The target is a C-type lectin domain-containing protein from Strongyloidea. Its site is a patch where a strand, a helix and nearby loops meet, and the binder is a 75-residue minibinder.

Target sequence: MNRLQGNWSNSDGSTATFTAWAPGQPSASATCAVASAPDGTWNSTSCSIAYPFVCAIPQSAHPAVTCPTCPTPTCPPPPREPGHCQSEWAYLASTDSCYRRFLWADFDNAEEICVSNNGHLTSIHSTEENTFVNEIAESGNDYGDGSDLTWIGLTQANYPNSKDWTWTDGTVFDYKNWGPSQPDNYKGIEHCVQLHSDYMGKDPSKDSSYRHWNDMPCTTNMRAFVCKKPALH

Starting binder: MNDSDIKVYVEEKGRWAIIDVLVEENGKKYWQPMYLPKDKKEYIEKLAKTISKLKNISYEEAYKNIEKLYKEIFK

The two are predicted to dock like this:
């Protein structure tokens, strides 16, 4: 309700027959009214201030309708601030995470380096994340052997007691992107996972391993590895 | 390659010398970190090979550019 011409009226133009003004209200200068949630009393206020509102419709304008019990409405939580990364780390919005390429380590040293940077060797949970990690990791050159590629955080941590593959960051193993005939556990010693971050030749579609995974000996001194950590807010 | 293209930080209490190399790819400049174990001098040769590829310079030139880092890393 408001005071457009010196009198308080409802916003539909009807005369106010009920009022619930708090002591000392309305003020002479304010032209809009708000209700206090604790006690239901009214105070006058500026019409330019944004408040929650309630709409009413006339009951006589509608045919009688039997409605099911409405669920209690819930407000969604406010949007989280967008994530960002420190200098030299790349942000991926879909994972809300930061990624960085490092060069030359075996698997255990790579994980140690990532931990010292407040992260882990990267997990991968989607094709989008796999492509993003590959783009960070690739050298743009033909690879000469399996050591010219990229560690990711997938390992058989409890081999031979378990053959389960697990991410070093503890996230669920819910996405698989093994290359052709992989994993093969070549010579019984391959318990860590590389990303085929580069391809042979001029046409990436001719290398069926490109951007896929292969198991490798964890002691391999790998050209690259990618660390992942939560984004900053 | 300029002297300012390399930064070195030797961890006081850790086992790493951290070497950042300024790289330019696709018109963008960024710092590429490498970790050198303080107790494994053979990594110097791997570092020179890597810098040679990153900076598109000869192995010999890359090795010369890291020689002055030798005293910082190995005292």
């Amino acid at each position: 309700m408001n005071r457009l011409q010196g009198n308080w009226s409802n916003s539909d133009g009807s005369t106010a027959t009920f009022t619930a003004w708090a002591p000392g209200q309305p003020s002479a200068s304010a032209t809009c009214a708000v209700a206090s949630a604790p006690d239901g009393t009214w105070n006058s206020t500026s019409c330019s201030i944004a408040y929650p509102f309630v709409c009413a419709i006339p009951q006589s304008a509608h045919p009688a309708v039997t409605c099911p019990t409405c669920p209690t409405p819930t407000c969604p939580p406010p949007p989280r601030e967008p994530g960002h990364c420190q200098s030299e780390w790349a942000y991926l919005a879909s994972t809300d995470s930061c990624y960085r390429r490092f060069l030359w380590a075996d698997f255990d040293n790579a994980e140690e380096i990532c931990v010292s940077n407040n992260g882990h060797l990267t997990s991968i949970h989607s094709t989008e994340e796999n492509t993003f990690v590959n783009e960070i990791a690739e050298s743009g050159n033909d690879y000469g052997d399996g050591s010219d590629l990229t560690w990711i955080g997938l390992t058989q941590a409890n081999y031979p007691n378990s053959k389960d593959w697990t991410w070093t960051d503890g996230t669920v193993f819910d996405y698989k992107n093994w290359g052709p005939s992989q994993p093969d556990n070549y010579k019984g010693i391959e318990h860590c996972v590389q990303l085929h971050s580069d391809y042979m030749g001029k046409d990436p579609s001719k290398d069926s391993s490109y951007r896929h995974w292969n198991d490798m000996p964890c002691t391999t001194n790998m050209r690259a590895f990618v660390c992942k950590k939560p984004a900053l807010h | 390659m300029n002297d300012s293209d390399i930064k070195v930080y030797v961890e006081e209490k850790g086992r790493w010398a951290i070497i950042d190399v300024l790289v330019e790819e696709n018109g963008k400049k960024y710092w590429q970190p490498m970790y050198l174990p303080k107790d494994k001098k053979e990594y110097i040769e791997k570092l020179a090979k890597t810098i040679s590829k990153l900076k598109n310079i000869s192995y010999e030139e890359a090795y010369k550019n890291i020689e002055k880092l030798y005293k910082e890393i190995f005292k």

At the start, the binder's third strand, from Trp31 to Tyr35, lies along target residues Arg100 to Leu103. Binder Arg15 and Trp16 meet the target helix carrying Asn109, Glu112 and Ile113, while Thr50, in the binder's first helix, reaches the target loop residue Trp104. All structures here are computational predictions, and all outcomes are calculated from their interfaces, not measured. Each round mutates the reference, meaning the best design so far, and is compared with it.

Round 1 combines D20E and T50W, and the variant ranks higher. Asp20, on the binder's second strand, has no lasting target contact, whereas Glu20, one methylene longer, forms a salt bridge with target Arg100. Binder position 50 trades its hydrogen bond to target Trp104 for packing against target Leu103 and Arg223. Either mutation could account for the gain, and both enter the reference.

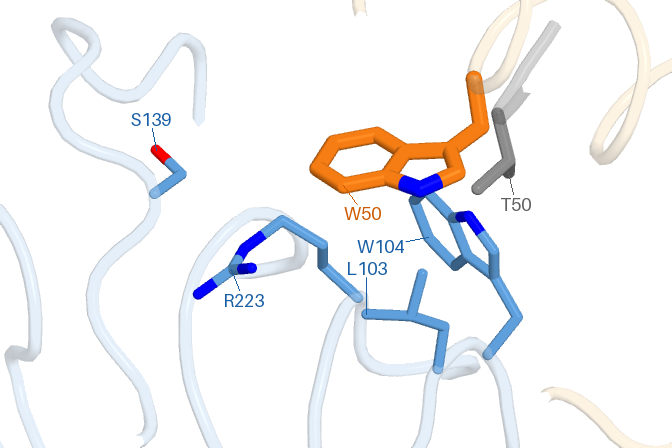
T50W near target Leu103, Trp104 and Arg223, with the old side chain in gray, the new one in orange and target residues in blue. Each close-up shows one of several predicted models, with close polar atoms joined by dashes; some don't hold up in repeat predictions, and the text doesn't count them.

Round 2 tries Y35E, which gives a far poorer predicted binder. Binder Tyr35 rests against target Phe102 and Ile113 and hydrogen-bonds to target Asn117. With glutamate, the binder cannot be placed reliably. A likely reason is that a carboxylate is costly to bury against this nonpolar patch and cannot replace the ring's packing.

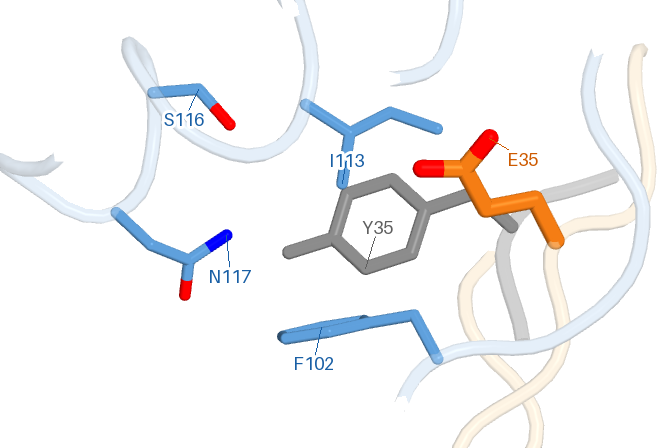
Y35E laid onto the reference pose, with target Phe102, Ile113 and Asn117.

Round 3 pairs E20F with K46R, and the modelled interaction gets much weaker. Phenylalanine cannot keep binder Glu20's salt bridge to target Arg100. Arginine puts a broader charged group on the binder helix, where Lys46 only grazes target Trp104 and Asn221. The variant's position on the target is uncertain, and the two effects cannot be separated.

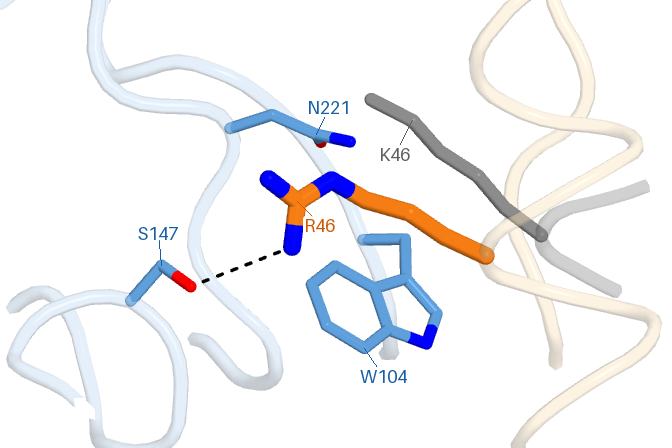
K46R beside target Trp104, Ser147 and Asn221.

In round 4, M34R with Y35W ranks far lower. In the reference, binder Met34 lies against target Leu103, and Tyr35 covers target Phe102 and Ile113. No dependable arrangement emerges for the variant. A charge beside the leucine, an oversized ring at position 35, or both may be responsible.

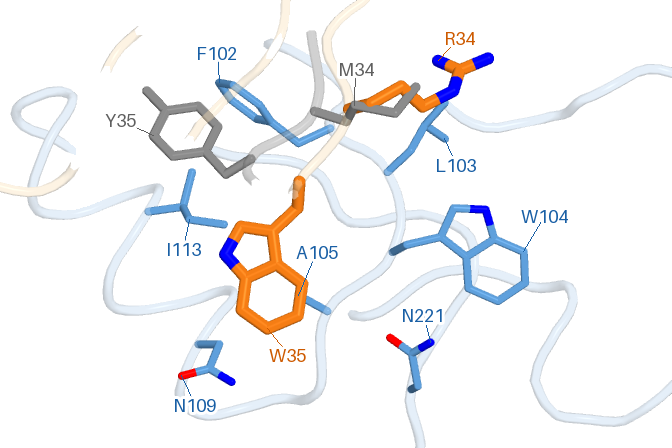
M34R and Y35W among target Phe102, Leu103, Trp104 and Ile113.

Round 5 introduces E25L and Y35R, which together underperform badly in silico. The first removes a salt bridge from the binder's second strand to target Arg101, and the second brings charge to the target's Phe102 and Ile113 patch. The binding mode is unresolved. All three replacements of binder Tyr35 fit a preference for tyrosine, though only Y35E tests it alone.

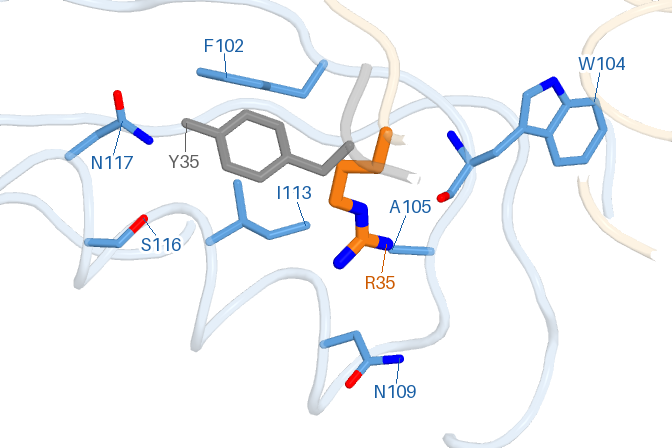
Y35R laid onto the reference pose, with target Phe102, Asn109, Ile113 and Asn117.

With P33G in round 6, the design is predicted to bind far more weakly. Binder Pro33 nestles against target Arg100 and Phe102 and shares a backbone hydrogen bond with target Leu103. Glycine removes the ring and frees the backbone, which may be why the variant finds no clear seat on the target.

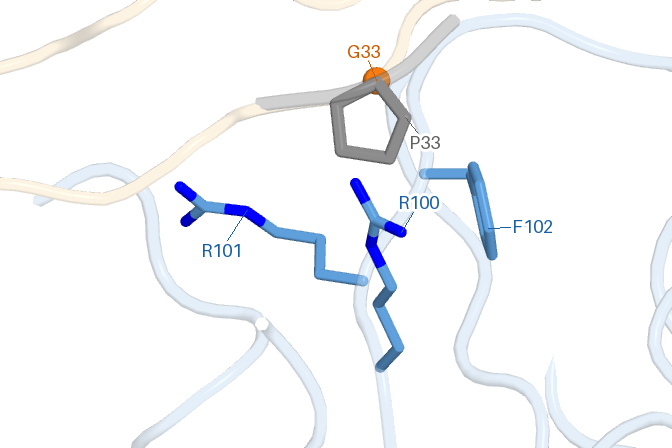
P33G next to target Arg100, Arg101 and Phe102.

Round 7 makes W31H and Q32Y, and the result ranks far below the reference. Binder Trp31 has backbone hydrogen bonds with target Glu88 and Arg100 and leans on Glu88. Binder Gln32 hydrogen-bonds to both the backbone and side chain of target Arg101 and touches target Leu103. The variant gives no trustworthy complex, and either mutation could upset this network.

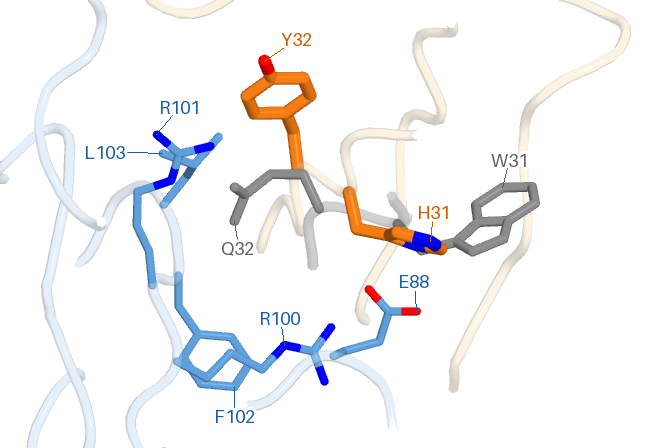
W31H and Q32Y with target Glu88, Arg100, Arg101 and Leu103.

Round 8 tests W16I, and the modelled interaction weakens sharply. Trp16, on the binder's second strand, lies across Asn109 and Ile113 of the target helix. Isoleucine leaves the binder's placement in doubt. Hydrophobicity alone seems insufficient here, perhaps because a short, branched side chain lacks the indole's reach and flat face.

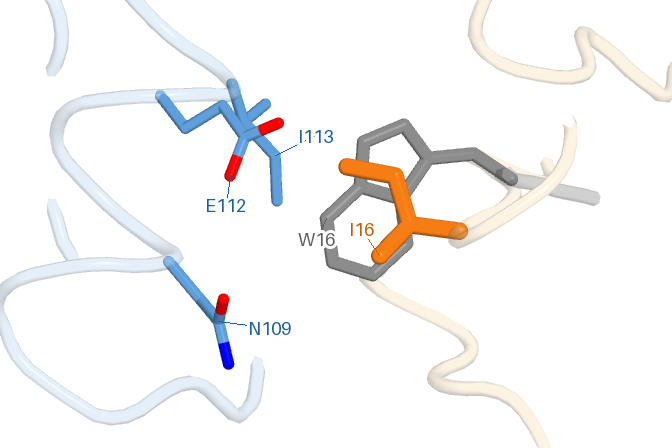
W16I facing target Asn109, Glu112 and Ile113.

Round 9 brings R15N, a far better predicted binder. Arg15, in a binder loop, has a hydrogen bond to target Asn109 and a salt bridge to target Glu112, while Asn15 makes no persistent contact. New contacts appear elsewhere: binder Glu42 hydrogen-bonds to target Asn221, and binder Leu47 meets target Trp104. Giving up the arginine may let the binder settle more favorably against these loops, so a salt bridge is not always worth keeping. R15N joins the reference.

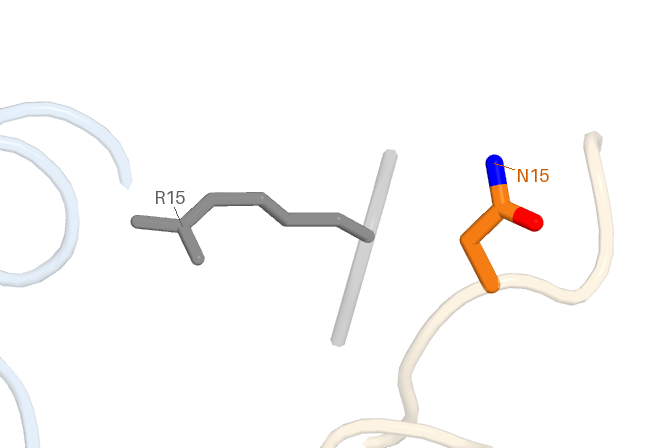
R15N with the previous binder laid onto the new pose, and no target residue near enough to draw.

In round 10, K46D underperforms by a wide margin in silico. Binder Lys46 now lies against target Trp104, a contact that aspartate does not maintain. The binder shifts, its Met34 and Leu47 also leave Trp104, and its Glu42 loses the bond to target Asn221. Lysine's long aliphatic stem and positive tip plausibly suit an indole better than a short acid does.

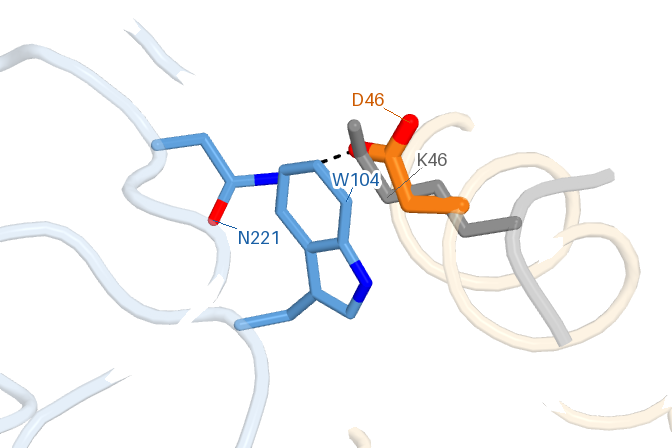
K46D beside target Trp104 and Asn221.

Round 11 tries L47V, and the design ranks much lower. Binder Leu47 reaches target Trp104, but the shorter valine has no stable target contact. Binder Met34 again loses Trp104, and Glu42 loses target Asn221, although binder Trp50 picks up target Arg223. Leucine's extra reach appears to help seat the helix against the tryptophan.

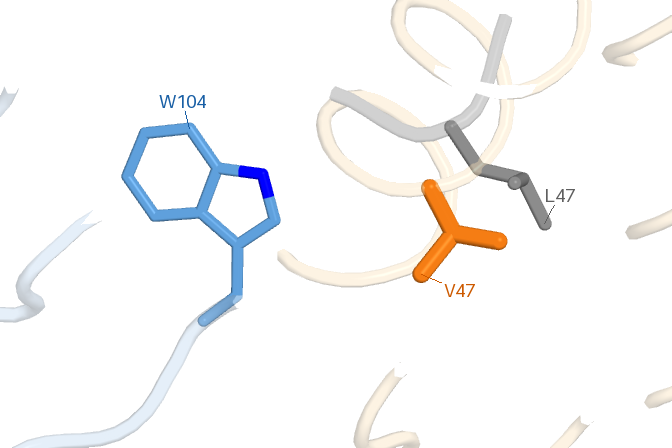
L47V beside target Trp104.

The round 12 mutation, W31Y, is predicted to make binding much weaker. Binder Trp31 contacts target Glu88 and Arg100, whereas the tyrosine variant has no well-defined docking. Backbone hydrogen bonds could in principle survive the swap, so the larger indole's packing against Glu88 may be what holds this part of the strand in place.

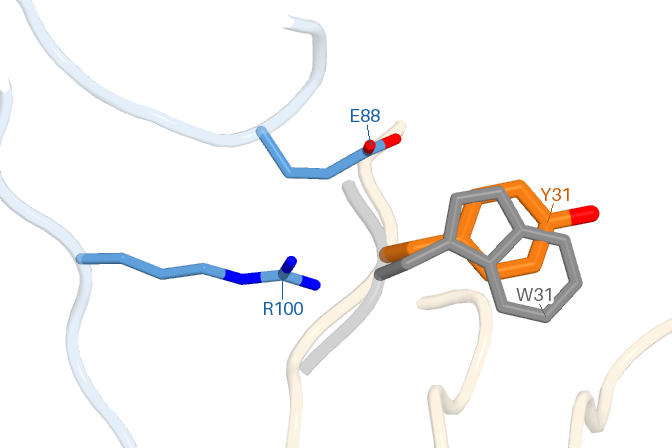
W31Y near target Glu88 and Arg100.

Round 13 tests P33Q and yields a much poorer predicted binder. Binder Gln33 still touches target Arg100 and Phe102, but the backbone hydrogen bond with target Leu103 is gone. This suggests that proline does more than fill space, with its constrained backbone perhaps aiming the carbonyl at the target strand.

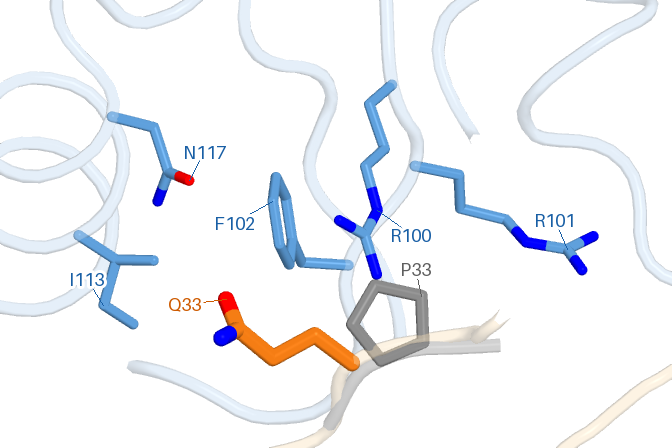
P33Q with target Arg100, Phe102, Ile113 and Asn117.

In round 14, P33D ranks far lower. No convincing complex is predicted, although an acid might seem a natural partner for target Arg100. Glycine, glutamine and aspartate differ widely in chemistry yet all fall short, which points to the shape and rigidity of binder Pro33.

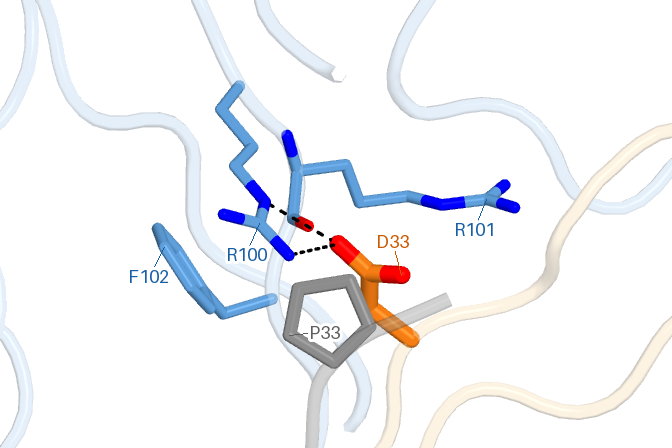
P33D next to target Arg100, Arg101 and Phe102.

Round 15 makes W50S, and the modelled interaction gets much stronger. Binder Trp50 presses against target Leu103 and Trp104, whereas Ser50 hydrogen-bonds to Trp104. Binder Lys46 gains a backbone hydrogen bond with Trp104, and binder Lys49 forms a salt bridge with target Asp148, though Met34 loses its Trp104 contact. A small hydroxyl side chain probably lets the helix fit more closely. The starting threonine also bonds to Trp104, hinting that D20E drives the gain in round 1, but no variant isolates it. W50S is kept.

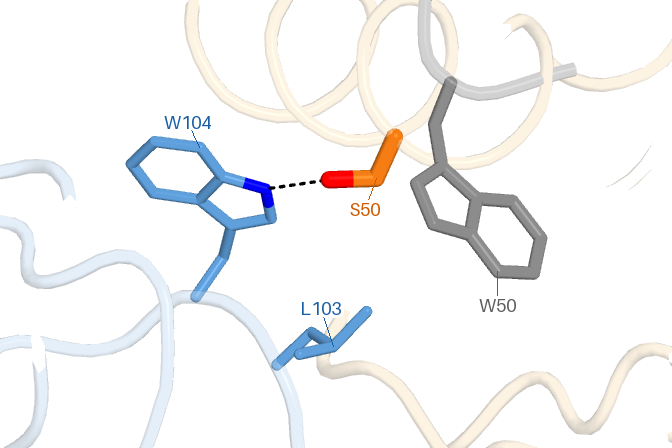
W50S beside target Leu103 and Trp104.

The best design overall is this round 15 variant. It differs from the start by D20E, R15N and T50S, ranks far higher, and has a confidently predicted interface.

Final binder: MNDSDIKVYVEEKGNWAIIEVLVEENGKKYWQPMYLPKDKKEYIEKLAKSISKLKNISYEEAYKNIEKLYKEIFK

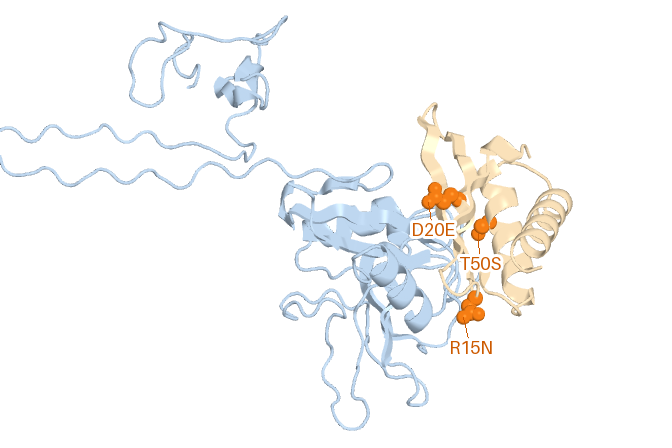
The whole final complex, with the target in pale blue, the binder in pale orange and side chains that differ from the start as orange spheres.

The predictions favor a binder strand fitted closely along target Arg100 to Leu103. That means tryptophan at binder position 31 against target Glu88, glutamine at 32 bonding to target Arg101, proline at 33, methionine at 34 on target Leu103, and tyrosine at 35 over target Ile113. In the final model, both Pro33 and Tyr35 pair with the backbone of Leu103. The case for positions 32 and 34 is less firm, since neither is mutated alone. On the neighboring binder strand, the models favor a broad aromatic at 16, which joins Ile18 on target Ile113, and probably glutamate at 20 to reach target Arg100.

The other favored anchor is target Trp104, surrounded by binder Tyr43, the long side chains of Lys46 and Leu47, and a small hydrogen-bonding residue at 50, with binder Lys49 pairing with target Asp148. The predictions argue against arginine at binder position 15, tryptophan at 50, a short acid at 46, charge at 35, smaller side chains at 16, 31 or 47, and replacing the proline at 33.